# Designing a nanobody against a HAD-IB family hydrolase

The target is a HAD-IB family hydrolase from Alphaproteobacteria, possibly one domain of the full protein.

Target sequence: MTSAHLSSVPATAPDLVVFDLDQTITTNDTYVYFLLSVLRKRPWRLVYCIPLPFAVAMHKMGLRNNTWLKRVFLRAICGGCEREFVEQLGDDVAGRVISKKLRPGAIPVLERHKNRGDRIAIATASIDIYALAIAERLGIDKVDVLCTQAQWNGSKLTGDLASQNLYGSNKTRAVQNWAESAGRSDIDVAYSDHHSDFSLLESARHGVAVNPNDRLMKLASEADLEVVDWNVIG

Starting nanobody (VHH): EVQLVESGGGLVQPGGSLRLSCTASGMISGIDFMGWYRQAPGNQRELAATIFDSGRTLYADSVKGRFTISRDKNTVYLQMNSLKPEDTAVYYCHLGIARGIGTGQFYWGQGTQVTVSS

This is the structural model for those sequences.
């Protein structure tokens, strides 16, 4: 597919642009990074992690879905943790992501969309605790952050989710709802690295596979989606 | 070819100040951002500050409120106040020229040493 010449017509409505967060803007999985940070601060919680290899095996055998696995991990590592600890740690994690874990190519692309006046959303399965803090540092308004929400009971995390896990079709649906709130039936550009977001990438007028995993690379080739490498320098 | 010339590093006592500068030379048009990364011995290179063509800035949490980045055409400055021993690192000038959504040209300086010790 040839690069379409970007509009030379002034005064058009701003583009709607969606970025996945984990391994698209960042080089790492921020959920895993956050969980490891909790364990670093509270190593006694490793006792609750003993059953986790079994949970992973059940997921890989198809007996439990991705959302169930996320809940099991969140409960084991963060269940019962108090709000002040969790929010401070999420803020600290966000700072480390910004300083150490950004893909070099992601930031100039994000900035170019901002300079064009585009409306930018982040759509991520990652948890609001740190995803909102990362987005804030990237200059993305909270209302444009579509993320999975952790459940609280009073001042403590339950280890469950207060929203659907924004993964796969749930993410695509959330993005569609966001576009509709802006008066649009579609989005203009979507960026993601992972095959679970293929429906999102296809739904955009311009889907872009960023440093894709093997399955997305194959799907992108078959669907003639643009593929980019945001780790390339020079 | 783009070349980055850094200056302003040196030795300073804790609480002191330094001003780094970096000038981009060569056939340069369309610089999207300029900034500074730093690398302490045994650590990975990390962002310190970036300034975009729009004037927007991005700072690492560890330097917010103490460092100020600014840009005048092809020269970027980093004013470093209230320096701490933890700021000791080689500071690398960095710039990017984005060509579309996935093809960019990113350049690094040779680095300038900043040492904060009593």
């Amino acid at each position: 597919m040839t690069s379409a010449h970007l509009s030379s017509v002034p005064a058009t409505a701003p583009d709607l642009v969606v970025f996945d967060l984990d391994q698209t803007i960042t080089t790492n999985d921020t959920y895993v990074y956050f969980l490891l940070s909790v364990l670093r601060k509270r190593p006694w919680r490793l006792v609750y992690c003993i059953p986790l290899p079994f949970a992973v095996a059940m997921h890989k055998m198809g007996l439990r879905n991705n959302t169930w696995l996320k809940r099991v991990f969140l409960r084991a590592i963060c269940g019962g943790c108090e709000r002040e600890f969790v929010e401070q740690l999420g803020d600290d994690v966000a700072g480390r992501v910004i300083s150490k874990k950004l893909r070099p190519g992601a930031i100039p692309v994000l900035e170019r969309h901002k300079n064009r006046g585009d409306r930018i959303a982040i759509a991520t399965a990652s948890i609001d605790i740190y995803a909102l803090a990362i987005a804030e540092r990237l200059g993305i308004d909270k209302v444009d952050v579509l993320c999975t929400q952790a459940q609280w009971n009073g001042s403590k995390l339950t280890g469950d989710l207060a929203s659907q896990n924004l993964y796969g079709s749930n993410k695509t649906r959330a993005v569609q709802n966001w576009a509709e709130s802006a008066g649009r039936s579609d989005i203009d550009v979507a960026y993601s690295d992972h095959h679970s977001d293929f429906s999102l990438l296809e739904s955009a007028r311009h889907g872009v596979a960023v440093n894709p995993n093997d399955r997305l690379m194959k799907l992108a080739s078959e669907a003639d989606l643009e593929v980019v490498d945001w780790n390339v320098i020079g | 070819e783009v070349q980055l010339v850094e200056s302003g590093g040196g030795l300073v006592q804790p609480g002191g100040s330094l001003r780094l500068s970096c000038t981009a030379s060569g056939m340069i048009s369309g610089i999207d951002f300029m900034g500074w990364y730093r690398q302490a011995p045994g650590n990975q290179r990390e962002l310190a500050a970036t300034i975009f063509d729009s004037g927007r800035t991005l700072y690492a949490d560890s330097v917010k409120g103490r460092f100020t980045i600014s840009r005048d055409k092809n020269t970027v400055y980093l004013q470093m106040n209230s320096l701490k021993p933890e700021d000791t690192a080689v500071y690398y000038c960095h710039l990017g020229i984005a060509r579309g959504i996935g093809t960019g040209q990113f350049y690094w300086g040779q680095g300038t040493q900043v040492t904060v010790s009593s």

The site spans a largely helical stretch from Gly95 to Asn115, nearby Arg137, strands carrying Tyr191, Val208 and Val228, and the tail ending at Gly234. Numbering is sequential along each chain, rather than by an antibody scheme. All structures and binding effects here come from computation, not experiment.

## Step 1: A98Q

Q: Could you say whether, after A98Q in CDR3, the binder is predicted to attach better than before?

A: Yes, it attaches better in the model. The binder's Ala98 only grazes the target's Pro108 and Arg112, whereas glutamine rests against Pro108. The longer side chain probably fills space that alanine leaves empty. A98Q is carried forward.

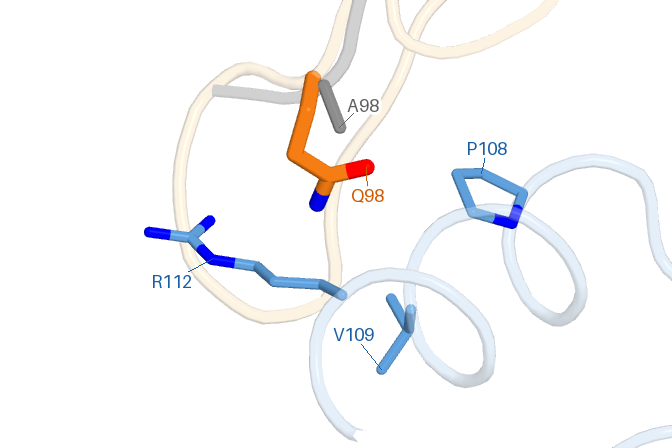
A98Q near the target's Pro108, Val109 and Arg112, with the old side chain gray, the new one orange and target residues blue. These views use one predicted model apiece and draw its polar contacts as dashes; the discussion ignores those that don't recur across predictions.

## Step 2: G96A and F106Q

Q: Is the variant with G96A and F106Q, both in CDR3, predicted to bind less well than the best design so far?

A: Yes, far less well, with no reliable pose. Gly96 has no lasting target contact, while Phe106 lies against the target's Pro104 and Ile233 and makes a backbone hydrogen bond with Gly234. Either restricting the loop at glycine or removing the ring could be responsible. Neither mutation is kept.

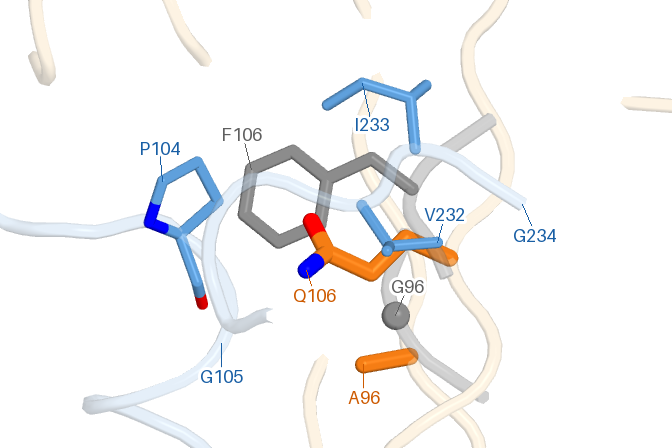
F106Q and G96A, with the target's Pro104, Gly105 and Val232 to Gly234.

## Step 3: F52H and T103Y

Q: Briefly, what do F52H in CDR2 and T103Y in CDR3 do to predicted binding?

A: They impair it greatly, leaving the binder's placement uncertain. Phe52 covers the target's Ile107 and Glu111, and Thr103 just brushes Val228. Histidine may be too polar for the first spot, or tyrosine too bulky for the second. Both are dropped.

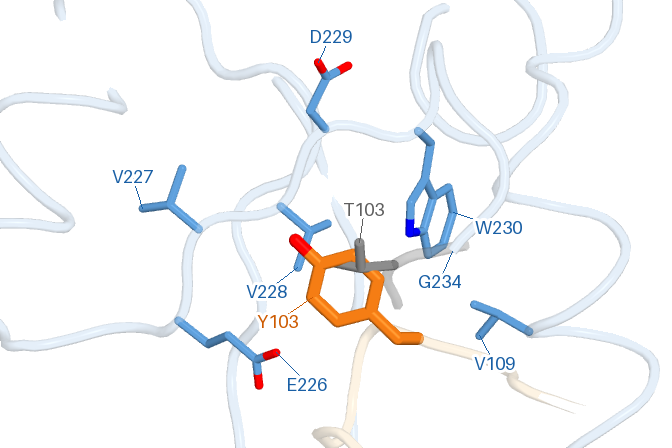
T103Y, with the target's Val109, Glu226 to Trp230 and Gly234.

## Step 4: F52Y and G100N

Q: Is the binder expected to attach better with F52Y in CDR2 and G100N in CDR3?

A: No, far less well, and no dependable pose emerges. Tyrosine adds a hydroxyl to the ring that meets the target's Ile107 and Glu111. Asparagine replaces a flexible glycine that skims Arg112. Either could disturb the fit, and the pair is discarded.

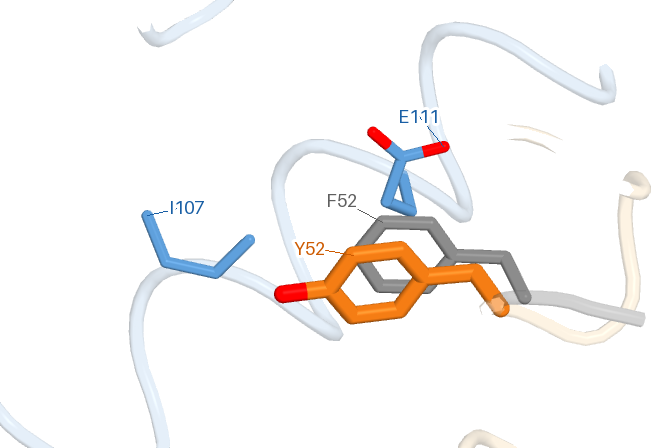
F52Y beside the target's Ile107 and Glu111.

## Step 5: F52N and R56S

Q: Does the CDR2 variant with F52N and R56S bind less well in the model than the best design so far?

A: Yes, far less well, without a convincing pose. The binder's Arg56 forms a salt bridge with the target's Glu111, leans on Lys114 and hydrogen-bonds to Asn115. Serine lacks its charge and reach, while asparagine lacks the broad nonpolar face of Phe52. Two partners of Glu111 change at once, so their effects cannot be separated. Neither mutation stays.

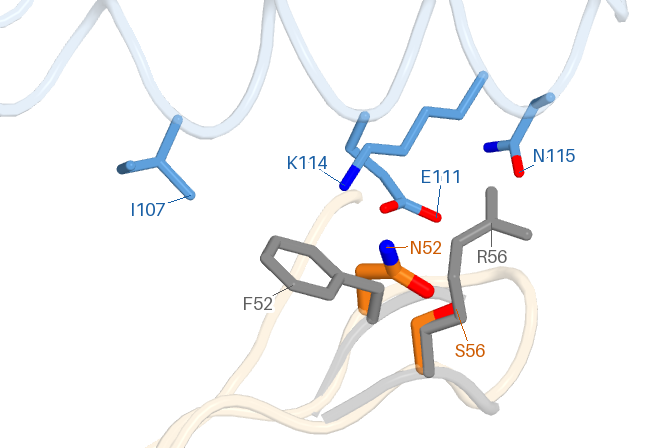
R56S and F52N laid onto the earlier design's pose, with the target's Ile107, Glu111, Lys114 and Asn115.

## Step 6: I101L and Q105R

Q: In short, how do I101L and Q105R in CDR3 affect predicted binding?

A: They have essentially no effect. Ile101 sits against the target's Tyr191 and Glu226, whereas leucine instead makes a backbone hydrogen bond to Trp230. Neither glutamine nor arginine at 105 holds a steady contact, and the binder's Trp108 loses touch with Ile233. Gains and losses may cancel, and the pair is not adopted.

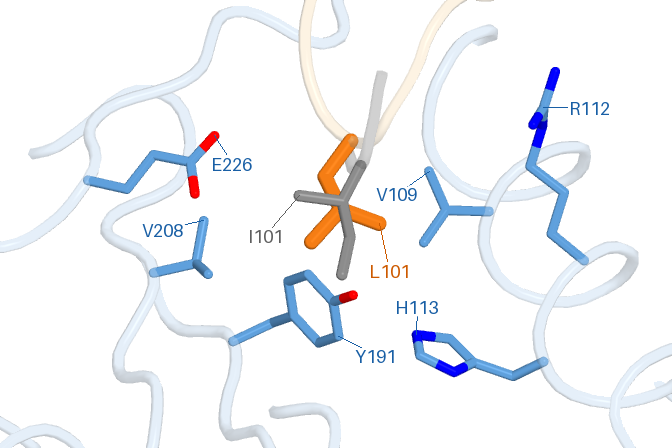
I101L among the target's Val109, Arg112, His113, Tyr191, Val208 and Glu226.

## Step 7: R56T

Q: Could you say whether R56T in CDR2 is predicted to make the binder attach better?

A: No, it attaches far less well in the model. Threonine still touches and hydrogen-bonds to the target's Glu111, but the salt bridge and the contacts with Lys114 and Asn115 disappear. This single mutation suggests that a short, neutral side chain cannot replace arginine's charge and length. Arg56 stays.

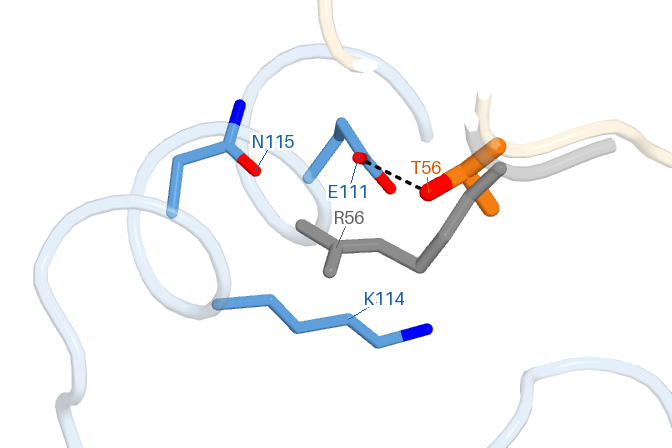
R56T facing the target's Glu111, Lys114 and Asn115.

## Step 8: I101T and T103R

Q: Is the CDR3 variant with I101T and T103R expected to bind less well than the best design so far?

A: Yes, less well. Thr101 keeps the packing on the target's Tyr191 and hydrogen-bonds to Glu226 and, through its backbone, to Trp230. Position 103 exchanges a light touch on Val228 for arginine packed against Val232. These contacts look reasonable and do not explain the decline. Both mutations are left behind.

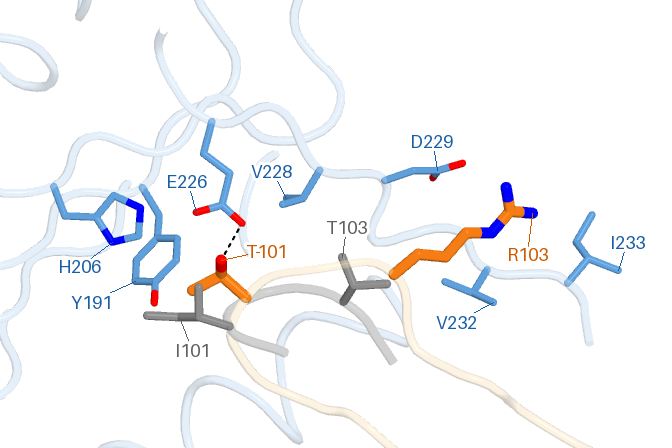
I101T and T103R, with target residues including Tyr191, Glu226, Val228 and Val232.

## Step 9: F52T and G104S

Q: Briefly, what do F52T in CDR2 and G104S in CDR3 mean for predicted binding?

A: They impair it severely, and the model finds no trustworthy pose. Threonine offers the target's Ile107 and Glu111 much less surface than phenylalanine, and serine may constrain the loop where Gly104 passes Val232. Every replacement of Phe52 so far has fared badly, which suggests the ring matters, but each came with a second mutation. This pair is dropped too.

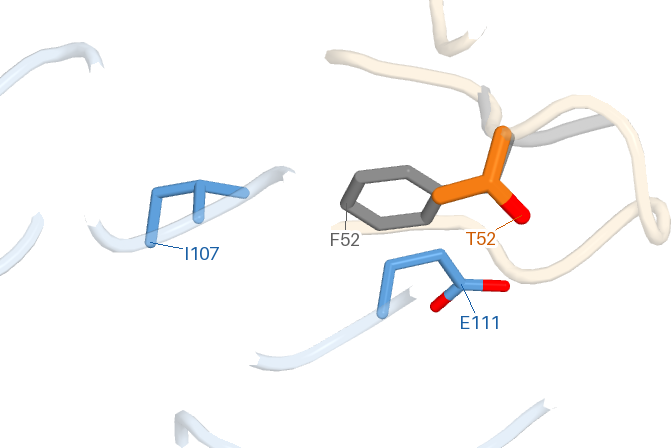
F52T laid onto the earlier design's pose, beside the target's Ile107 and Glu111.

## Step 10: I101R and G102F

Q: After I101R and G102F in CDR3, is the binder predicted to attach better?

A: Yes, it attaches better in the model. Gly102 hardly reaches the target's Val228 and Trp230, but phenylalanine settles against Val189, Tyr191, Val208 and Glu226, with a backbone hydrogen bond to Trp230. Position 101 leaves Tyr191 and Glu226, and its backbone now bonds to Arg112, although the new positive charge lies near the target's Arg116.

The binder's Thr103 also gains a backbone bond to Arg112 and packs on Val228, while Asp32 meets Pro108. An aromatic ring plausibly suits the largely hydrophobic strand surface, but the credit belongs to the pair. Both are carried forward.

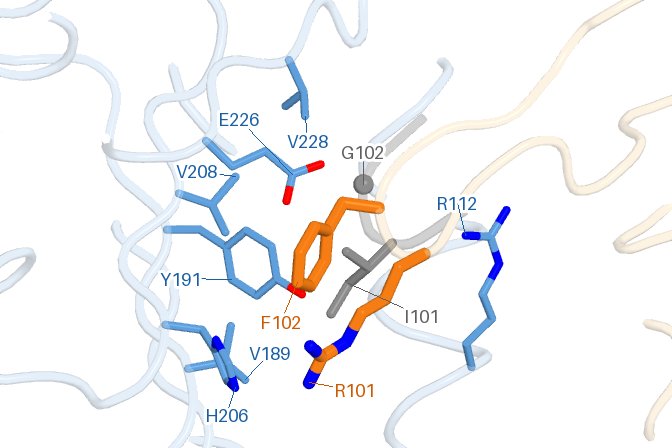
G102F and I101R, with target residues including Arg112, Val189, Tyr191, Val208 and Glu226.

## Step 11: R56Q

Q: Does the R56Q variant, changed in CDR2, bind less well in the model than the best design so far?

A: Yes, far less well. Glutamine makes only glancing contact with the target's Glu111, losing arginine's salt bridge and its hold on Lys114 and Asn115. It is longer than threonine but also neutral, which strengthens the inference that this position needs positive charge along with reach. Arg56 is retained.

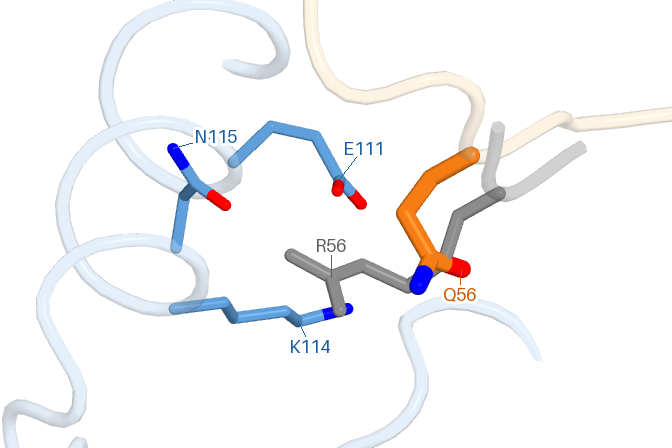
R56Q beside the target's Glu111, Lys114 and Asn115.

## Step 12: L58D and R101Y

Q: In brief, how do L58D in CDR2 and R101Y in CDR3 affect predicted binding?

A: They impair it greatly, and the pose becomes unreliable. Leu58 makes a hydrophobic contact with the target's Ile98, where a charged aspartate would probably be costly to bury. Tyrosine at 101 might also upset the backbone bond to Arg112. The cause stays unresolved, and neither is kept.

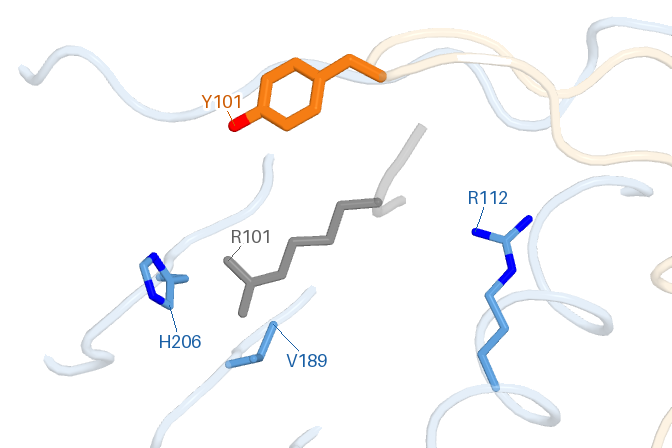
R101Y laid onto the earlier design's pose, with the target's Arg112, Val189 and His206.

## Step 13: D32L and R101T

Q: Is the binder expected to attach better after D32L in CDR1 and R101T in CDR3?

A: No, less well. Leu32 still touches the target's Pro108 but cannot form aspartate's salt bridge with Arg112, and Thr101 only grazes Arg112 and Ser7. The pose shifts: the binder's Gln98 and Gly100 also release Arg112, and Phe102 leaves Val189. CDR3 picks up the target's Ala4, Leu6 and Ser8, which apparently do not make up for the looser hold on Arg112. The pair is discarded.

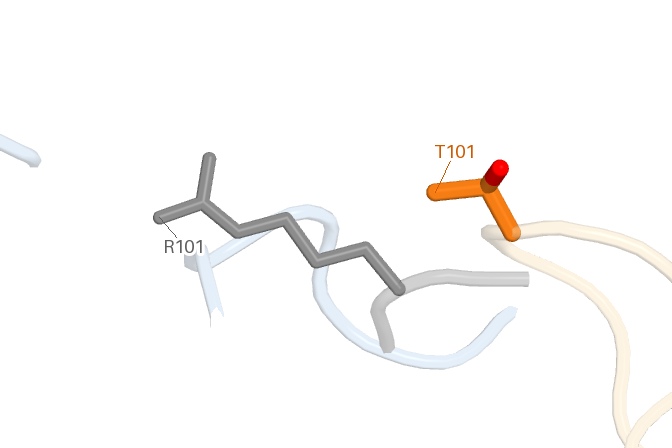
R101T, with the old binder laid onto the new pose and no target residue close enough to draw.

## Step 14: T103L

Q: Is the variant with T103L in CDR3 predicted to bind less well than the best design so far?

A: Yes, far less well. Thr103 rests on the target's Val228 and bonds to Arg112 through its backbone, whereas leucine only brushes these residues, Asp229 and Trp230. The binder also loses the contacts of Asp32 with Pro108, Gly100 with Arg112 and Phe106 with Val232. The larger side chain probably unseats the loop, a reading consistent with the earlier tyrosine and arginine variants. Thr103 stays.

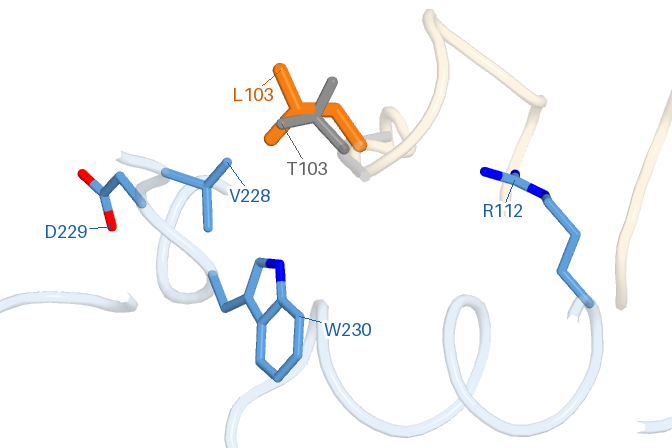
T103L near the target's Arg112, Val228, Asp229 and Trp230.

## Step 15: F106V

Q: Briefly, what does F106V in CDR3 do to predicted binding?

A: It has essentially no effect. Valine keeps the contact with the target's Pro104 and the backbone bond with Gly234, but gives up Gly105, Pro108, Val232 and Ile233. The binder's Tyr107 gains Gly234, and Arg56 loses its bond to Asn115. The ring therefore seems dispensable despite its wide footprint. F106V is not adopted.

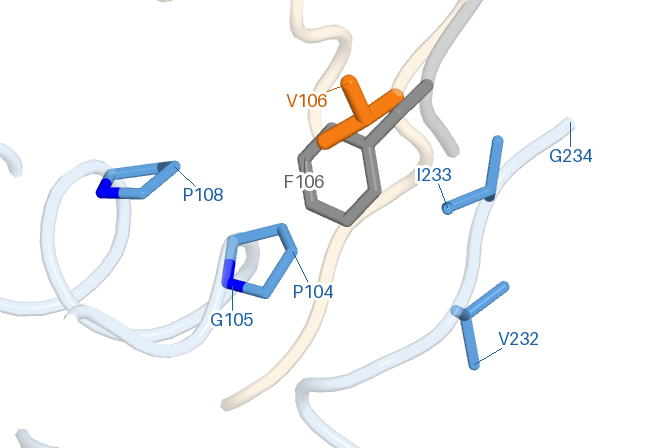
F106V, with the target's Pro104, Gly105, Pro108 and Val232 to Gly234.

## Step 16: Q98E and F102P

Q: Could you say whether Q98E and F102P in CDR3 are predicted to make the binder attach better?

A: No, it attaches far less well in the model. Gln98 now lies against the target's Arg112, but glutamate scarcely touches it despite the opposite charge. Pro102 makes a backbone bond to Arg112 while giving up phenylalanine's strand contacts and the bond to Trp230. The binder's Asp32 also leaves Pro108, and Gln44 leaves Lys100. Uncovering the hydrophobic patch is a plausible cause, though it is not tested alone. Neither mutation is kept.

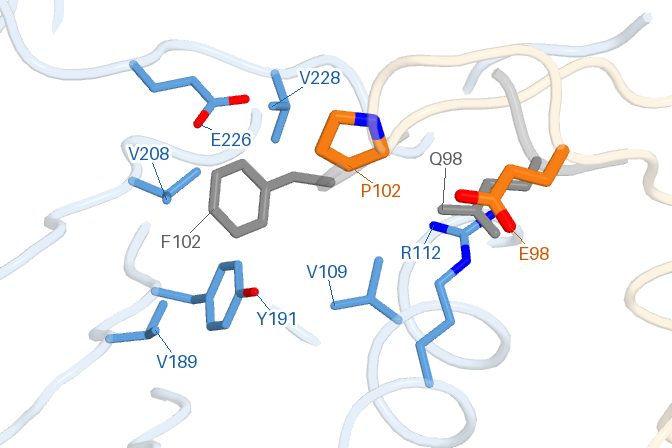
F102P and Q98E, with target residues including Arg112, Val189, Tyr191, Val208 and Glu226.

## Step 17: Q105R and F106Q

Q: Is the CDR3 variant with Q105R and F106Q expected to bind less well than the best design so far?

A: No, it is predicted to bind better. Gln105 only skims the target's Gly234, whereas arginine packs against it and hydrogen-bonds to its backbone. Gln106 keeps Pro104, Ile233 and the backbone bond with Gly234, releasing Gly105, Pro108 and Val232. The binder's Tyr107 also gains Gly234.

Polar side chains may suit this end of the target chain, although neither mutation is isolated and Q105R made no steady contact in step 6. Tolerance of Gln106 here casts suspicion on G96A in step 2, albeit in a different background. Both mutations are kept.

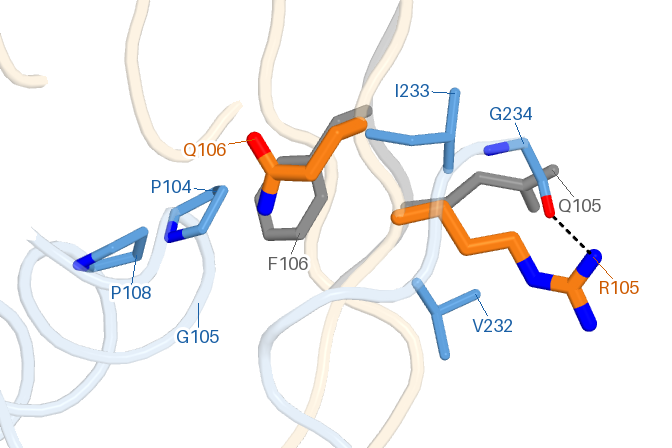
F106Q and Q105R, with the target's Pro104, Gly105, Pro108 and Val232 to Gly234.

## The overall best design

The best design combines A98Q, I101R, G102F, Q105R and F106Q, all in CDR3. It is predicted to bind far better than the start, with a confidently modelled interface.

Final sequence: EVQLVESGGGLVQPGGSLRLSCTASGMISGIDFMGWYRQAPGNQRELAATIFDSGRTLYADSVKGRFTISRDKNTVYLQMNSLKPEDTAVYYCHLGIQRGRFTGRQYWGQGTQVTVSS

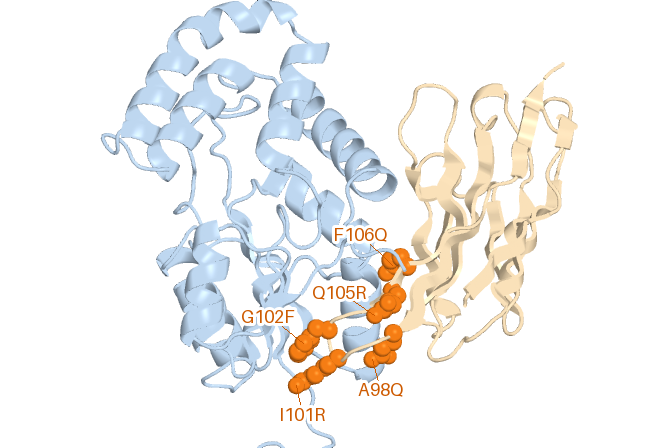
The final complex, with the target pale blue, the binder pale orange and side chains that differ from the start as orange spheres.

## What this target wants from a binder

Along the helix, the predictions favor a long, positive side chain at binder position 56, paired with the target's Glu111. They support, less directly, Phe52 against Ile107 and hydrophobic Leu58 against Ile98. Framework contacts with the target's Ser99, Lys100 and Arg137 remain in the final model but were not tested by mutation.

Around the target's Arg112, the favored arrangement uses the binder's acidic Asp32, neutral Gln98 and backbone bonds from positions 100, 101 and 103. Beside these, aromatic Phe102, introduced together with Arg101, covers the target's Val189, Tyr191 and Val208, while compact Thr103 fits against Val228. At the target's tail, the models favor Arg105 with Gln106, and position 106 needs no ring.

The clearest things to avoid, according to the predictions, are neutral replacements for Arg56 and a bulkier residue such as leucine at 103. Paired mutations also argue for caution about replacing Phe52, Phe102 or the glycines at 96, 100 and 104, or removing the charge at 32 or adding one at 58.